Design review of a minibinder against Bradyrhizobium jicamae VirK

The starting design was a 68-residue minibinder modelled with its strands and neighbouring loops against the VirK protein of Bradyrhizobium jicamae. All structures and binding effects described here were computed, and none were measured.

Target sequence: METLVMNRPTRNTLWGCLLVLILAEFYSCDARAQERPFQFITLDCLFRGQLSTTIEQGKLATTVPKDTLAITLSNFDYDKHTAMMIGNAGSDEVSFIPSQKKAVLVQFSKTGNGFMTSVSEPIGGKAIAFHSRHSWLFGEPIISEYQADCKVRK

Starting binder sequence: MEIEEVLVNIKLGSQLIKKKFKFEVPKDSTDPKKIKKYLYTEEEAKNYKFTAKRVNGTLILDVDMNEH

Folding the sequences together gives this model.
């Protein structure tokens, strides 16, 4: 007798299931509280060369780059996941990936080279950062690493 | 076309690198467009600044990558 009832759902059963599905949709739509990582503010960074890797005579070769990179990190946008990297040669909008104790900034060039910057949460108005350049020219690598001390701009 | 040792002066932002490459290049050419055809990807040729000259027969190529 119960099996005959299950073979043909009633009209009230169809409306009940539809109502439950609608309510579940409404409940799932309003339950979002977003936690934010530490709020980065403008940082002035002075990067110094740490390591540069090339190929010389078929072997990997390393040197220490002699240049410095004065770069301001600013305009951290937590909604768009963007930031600005401002240097002497100009500025770039970069992808911004914050986390609890650091952030990563990523950009790609039009030639398919990649540049990554990581920066620590500032403590006492100071942070450390690394800047990596993964550049290739004529099918050969020019990989560079820089390290910076950064100061929170007052 | 000859295989030549090319001295390449590379500017990557503020970083300066001098590097030798062995390339197949048109004989005695200093035309950057002809050298680009044999050495460069299309995106490299489009986005970088190149100049070329010969000093005592040695091909010297200056490349400004203009990357950040």

The binder's Val8, Phe21, Phe23, Tyr40, Phe50, Leu61 and Val63 gathered around Phe138, a target loop residue, while Ile10 and Met65 met the target's Leu137. At the turn between the first two binder strands, Ser14 hydrogen-bonded to the target's Asp67, and Gln15 to its Ser52, Ser144 and Tyr146. The binder's second helix lay by the target's Lys110 and Thr111, and its tail ended near Ala89 and Asp92. Each design was compared with the baseline, the best design up to that point.

Swapping in S14M and I17Y was predicted to leave a far weaker binder. The binder's Ser14 had hydrogen-bonded to the target's Asp67, and Ile17, on the second strand, had rested against the target's Ile142. Methionine lacks serine's hydroxyl, and tyrosine needs more room than isoleucine, but the variant could not be placed reliably, so neither explanation could be checked. Both substitutions were dropped.

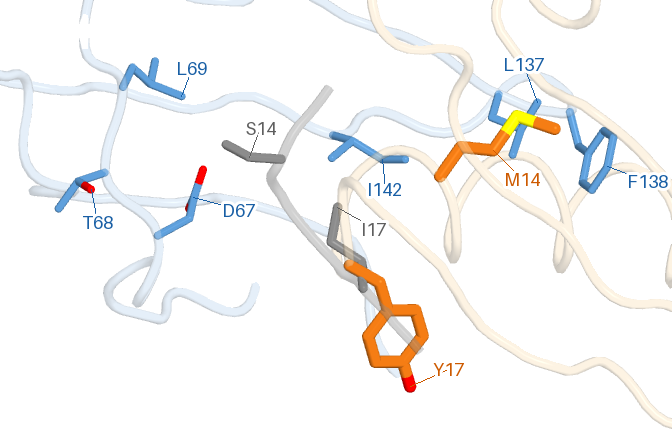
S14M and I17Y, overlaid on the earlier pose near the target's Asp67 and Ile142, with old side chains gray, new ones orange and target residues blue. Here and below, any dashes link polar atoms that lie close in one sampled model; the text counts only contacts that most of the models share.

In silico, the H68Y variant's affinity improved over the baseline. At the binder's C-terminus, histidine had touched the target's Ala89 and Asp92, whereas tyrosine kept only Ala89. Farther away, the binder's Leu12 gained the target's Ser135 and Ile142, and Ser14 bonded to the backbone of the target's Thr68. The local contacts did not explain the gain, though the larger ring may have helped seat the whole binder. H68Y was carried forward.

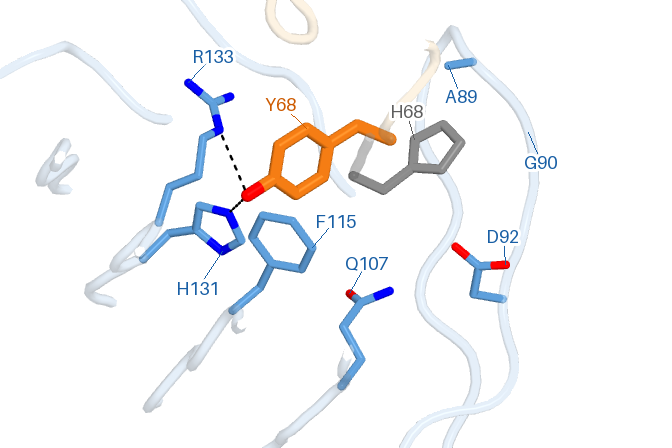
H68Y beside the target's Ala89, Asp92, Gln107 and Arg133.

The predicted binding verdict on L12Y with K19F was much worse, and no trustworthy pose emerged. Leu12, on the binder's first strand, had fitted against the target's Arg133, Ser135 and Ile142. Lys19, on the second, had formed salt bridges with the target's Glu56 and Glu140. Tyrosine may have crowded the first site, and phenylalanine had no charge to offer the second. Neither was kept.

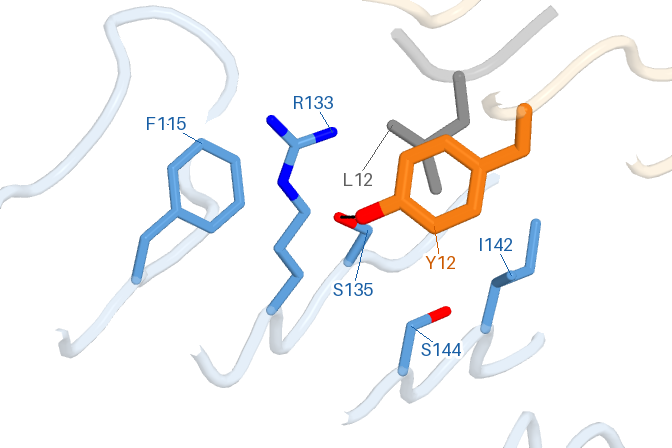
L12Y among the target's Arg133, Ser135 and Ile142.

Our model suggested that L12M with Q15M hindered recognition of the target. The binder's Met12 still reached the target's Ile142 and made a backbone bond to Arg133, but left Ser135. Met15 lay against the target's Pro65 and Tyr146, giving up glutamine's hydrogen bonds to Ser52, Arg133 and Ser144. A nonpolar side chain among those polar groups was a plausible cost, though it was not tested alone. The baseline stood.

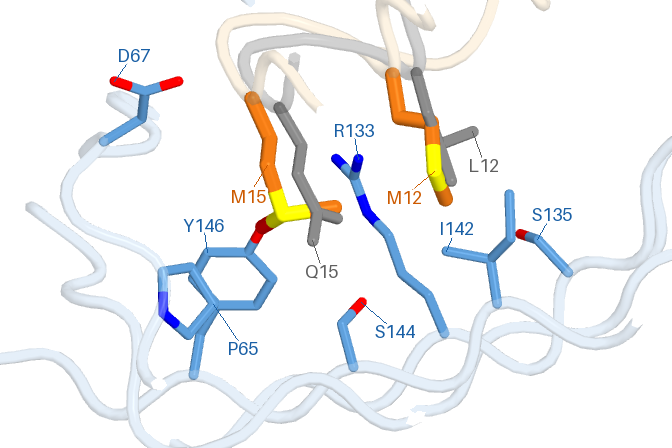
L12M and Q15M near the target's Pro65, Arg133, Ile142 and Ser144.

Introducing L12I and K20T was expected to make a stronger binder. Ile12 held leucine's contacts with the target's Arg133 and Ile142 but lost Ser135, and position 20 of the binder had no lasting partner before or after. Both new residues are beta-branched and sat in strands, so they may have steadied the binder's hairpin, although the contacts gave no clear reason for the gain. Both joined the baseline.

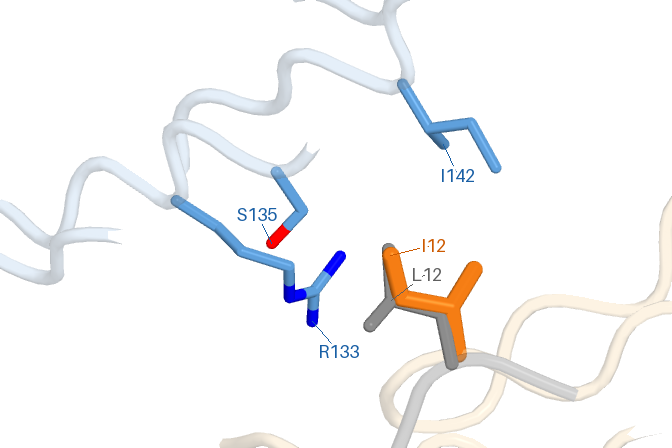
L12I next to the target's Arg133, Ser135 and Ile142.

With Q15E and Y68H, computed affinity fell below the baseline. By this stage the binder's Tyr68 was nestled against the target's Met85, Gly87 and Ala89 and hydrogen-bonded to Asp92 and nearby backbone. In the variant, the binder moved and His68 found no consistent partner. Glu15 traded glutamine's bonds to the target's Ser52 and Ser144 for a hydrogen bond to His131 and a salt bridge with Arg133. That new charge pair may have drawn the binder out of position. The design was set aside.

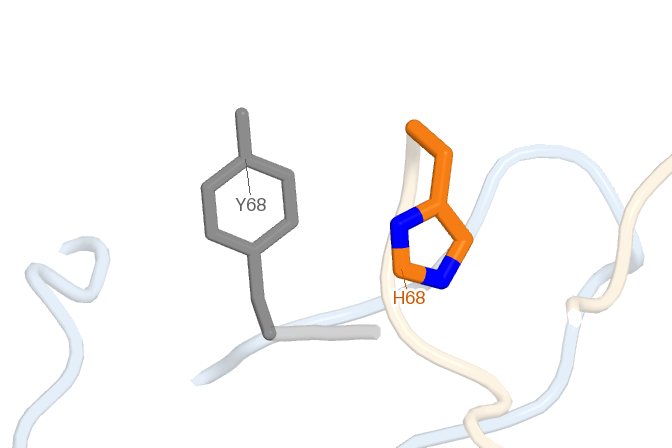
Y68H, with the earlier binder overlaid on the new pose and no target residue near enough to draw.

For F21M with Y68E, the modelled verdict was a large loss of binding. On the binder's second strand, Met21 kept the target's Phe138 but lost phenylalanine's contact with Glu140. Glu68 only grazed the site tyrosine had filled. It lacked a ring and brought negative charge toward the target's Asp92, which may have made it a poor fit. Both were rejected.

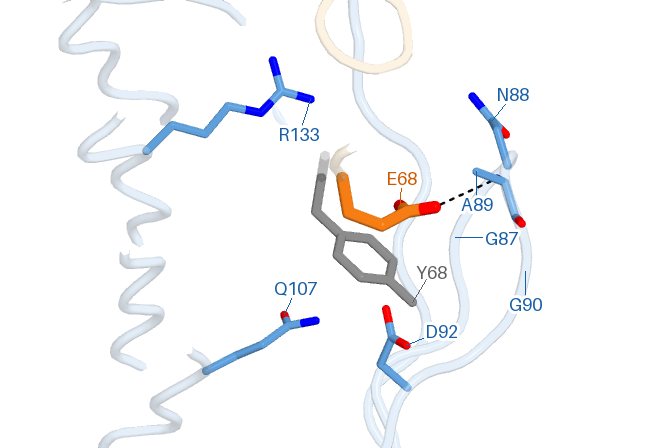
Y68E near the target's Asn88, Ala89, Asp92 and Arg133.

The model indicated that S14H with E43M severely hindered recognition. The binder's His14 merely brushed the target's Asp67 and Thr68, where serine had made hydrogen bonds, and neighbouring Gln15 lost its bonds to the target's Arg133 and Ser144. In the binder's second helix, Met43 met the target's Phe138 in place of Thr111. A ring may have been too bulky for the turn, but the helix change could also have contributed. Neither was retained.

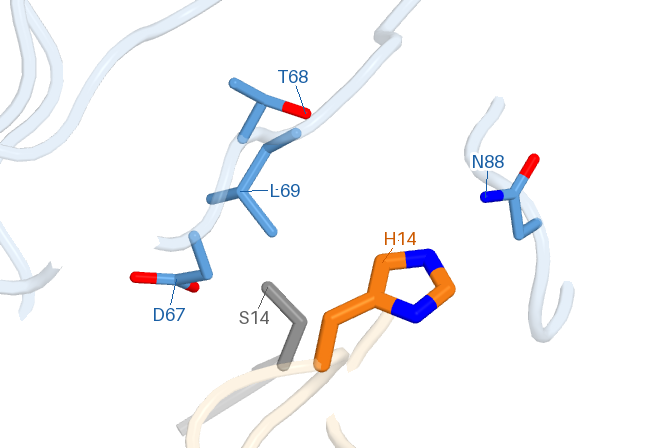
S14H by the target's Asp67, Thr68, Leu69 and Asn88.

Swapping in F23L and Y40L gave a binder predicted to be stronger. Leu23, on the second strand, preserved contact with the target's Phe138. Leu40, in a binder loop, settled against the same ring, which tyrosine had by then only skimmed. The smaller aliphatic side chains may have fitted around it more comfortably, even though the binder's Phe50 lost touch with it. The pair was carried forward.

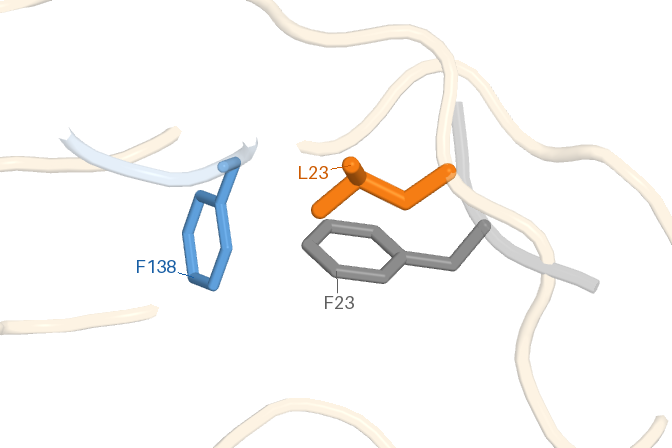
F23L beside the target's Phe138.

In silico, affinity with E43K and E67R declined steeply from the baseline. The binder's Glu43 had lain against the target's Lys110, and its tail residue Glu67 had hydrogen-bonded to the target's Asn88, Asn113 and Ser135. In the variant the binder sat differently, with Lys43 making only glancing contact and Arg67 none that persisted. Positive charge may have been unwelcome near the target's Lys110 and Arg133. Both reversals were discarded.

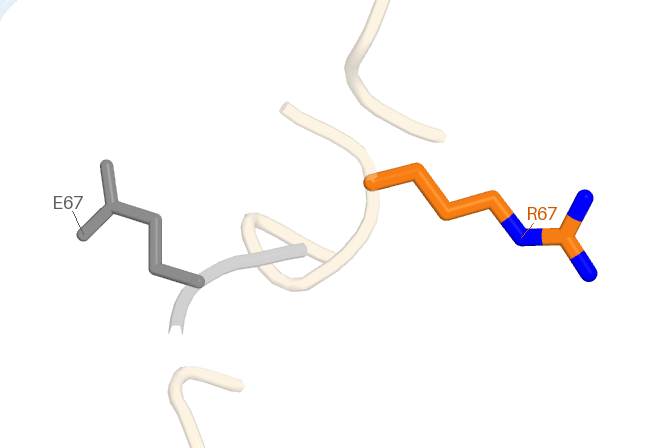
E67R, with the previous binder superimposed on the new pose and no target residue within drawing range.

The computed verdict on L23S was sharply worsened binding. Leucine had pressed against the target's Phe138, while serine made no sustained contact. As the only substitution, it offered direct evidence that this position mattered, probably because a small polar side chain left a gap in the hydrophobic cluster around the ring. Leu23 stayed.

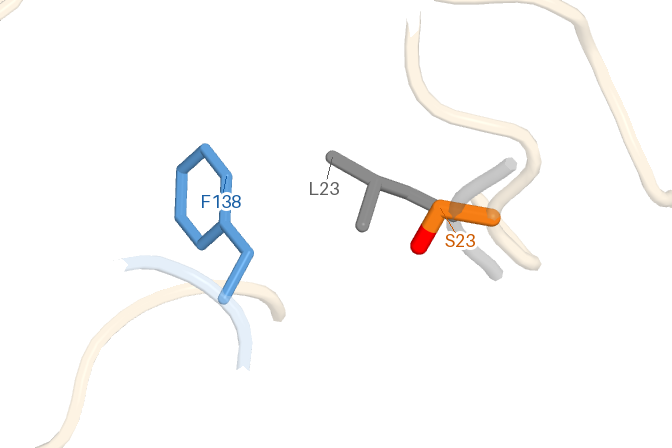
L23S and the target's Phe138.

Our model suggested that E42P with V63I left recognition about unchanged. Position 42, in the binder's second helix, stayed clear of the target as either residue. On the fourth strand, Ile63 kept valine's contact with the target's Leu137 and also reached Phe138. The cluster apparently had room for the extra carbon, but the pair brought no net benefit and was not adopted.

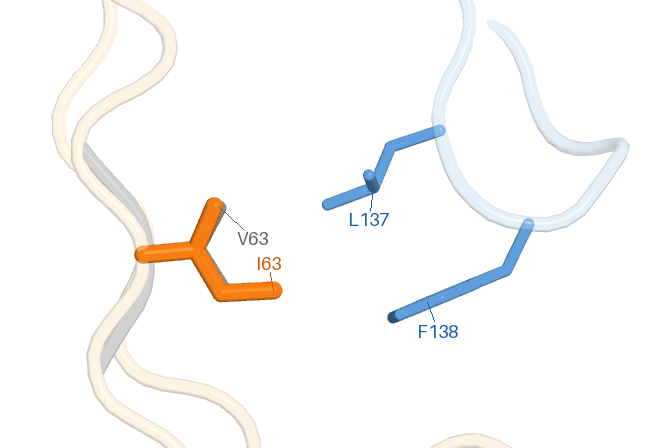
V63I near the target's Leu137 and Phe138.

Putting in G13D and L40K was predicted to leave a much weaker binder. Asp13, in the binder's turn, made a salt bridge with the target's Arg133 and a hydrogen bond to Tyr146, where glycine had made little contact. However, adjacent Ser14 and Gln15 lost bonds to the target's Asp67 and Arg133 respectively, and Lys40 abandoned its Phe138. A strained turn, a charge in the hydrophobic cluster, or both could have outweighed the new bonds. The baseline was kept.

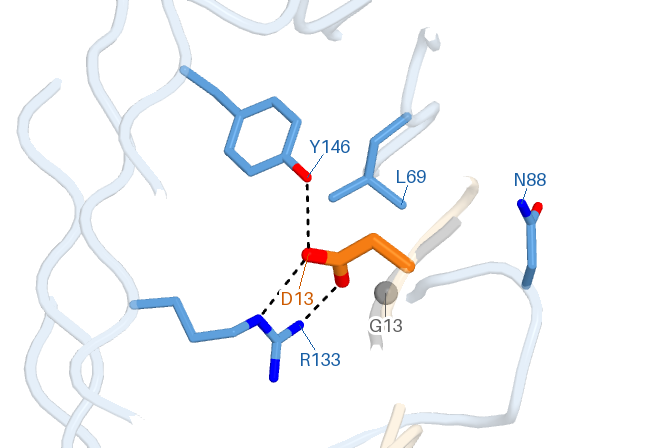
G13D among the target's Leu69, Asn88, Arg133 and Tyr146.

The modelled affinity of the L39A and Y68V variant declined relative to the baseline. Ala39, in the binder's first helix, still touched the target's Phe138, though with less surface to offer than leucine. Val68 stayed near the target's Met85 and Asp92 but could not reproduce tyrosine's side-chain hydrogen bonds. Either reduction in size might have loosened the fit, and neither was kept.

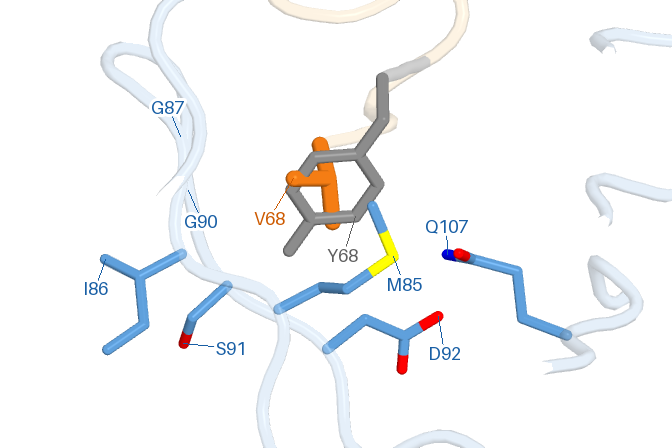
Y68V by the target's Met85, Ile86, Ser91 and Asp92.

For I12D with E67S, the predicted binding verdict was roughly steady. The binder's Asp12 gave up the target's Ile142 but formed a salt bridge with Arg133. Ser67 lost glutamate's hydrogen bonds and lay against the target's Phe115, while the binder's Ser14 parted from the target's Asp67. The salt bridge may have offset these losses. The baseline did not change.

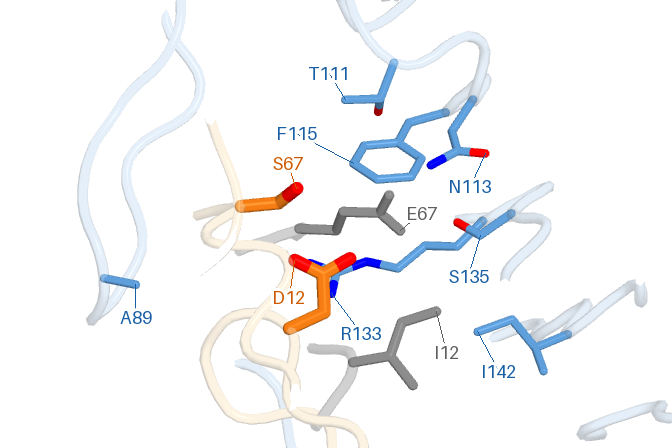
I12D and E67S near the target's Asn113, Phe115, Arg133 and Ile142.

According to the model, S14N with Y68H had little effect on recognition. The binder's Asn14 remained against the target's Asp67 and kept the bond to Thr68's backbone. This time His68 occupied much of tyrosine's site, hydrogen-bonding to the target's Asp92. Histidine could therefore serve in this setting, which cast more suspicion on Q15E in the earlier pairing. The design was not adopted.

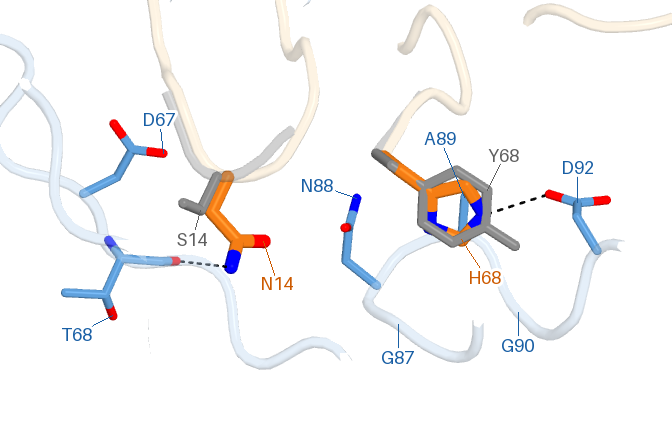
S14N and Y68H with the target's Asp67, Thr68, Ala89 and Asp92.

Swapping in E43D was expected to leave an about equally good binder. In the second helix, aspartate lay against the target's Lys110 as glutamate had, suggesting that side-chain length mattered little while the negative charge was preserved. Glu43 was retained.

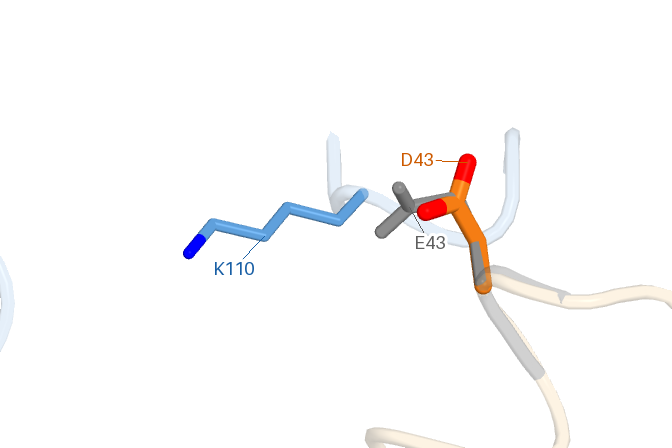
E43D beside the target's Lys110.

In silico, L23F with E44D lowered affinity relative to the baseline. The restored Phe23 touched the target's Phe138, but the binder's Leu61 lost contact with that ring, perhaps through crowding. In the second helix, the shorter Asp44 scarcely reached the target's Thr111, which glutamate had rested against. The two effects could not be separated, and both substitutions were dropped.

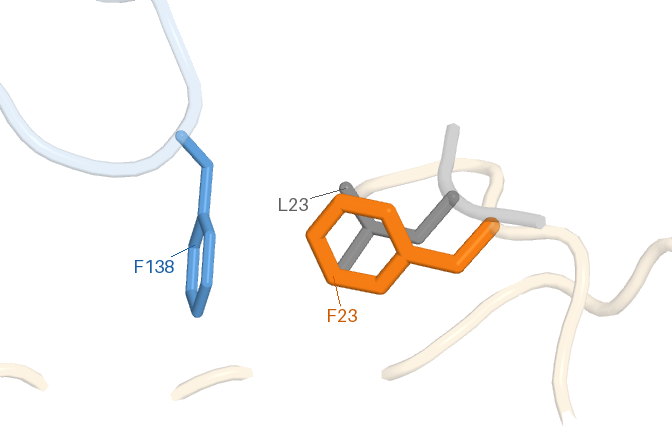
L23F next to the target's Phe138.

The best design overall combined L12I, K20T, F23L, Y40L and H68Y. It was predicted to bind far better than the starting design, and its interface was modelled with confidence.

Final binder sequence: MEIEEVLVNIKIGSQLIKKTFKLEVPKDSTDPKKIKKYLLTEEEAKNYKFTAKRVNGTLILDVDMNEY

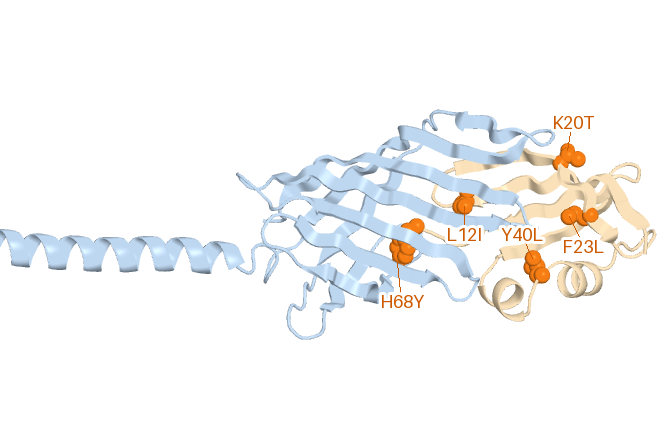
The final complex, with the target pale blue, the binder pale orange and side chains that differ from the start as orange spheres.

The predictions favored, above all, a hydrophobic enclosure for the target's Phe138 and Leu137, supplied by binder positions 8, 10, 21, 23, 39, 40, 61, 63 and 65. Leucines at 23 and 40 did well together. Serine at 23 was the clearest thing to avoid, and lysine at 40 was also suspect.

Around the target's Asp67, Arg133 and Ser144, the predictions favored a small polar residue at binder position 14, glutamine at 15 and the original glycine at 13. Position 12 accommodated isoleucine against the target's Ile142, or aspartate paired with Arg133, and Lys19 complemented the target's Glu140. At position 68, a hydrogen-bonding ring suited the site by the target's Ala89 and Asp92, with tyrosine preferred and histidine sometimes adequate. Either acidic residue suited position 43, next to the target's Lys110. Bulky residues at 12 or 14, loss of the positive charge at 19, added positive charge at 43 or 67, and glutamate or valine at 68 all accompanied weaker predicted binding, though each was seen only alongside another substitution.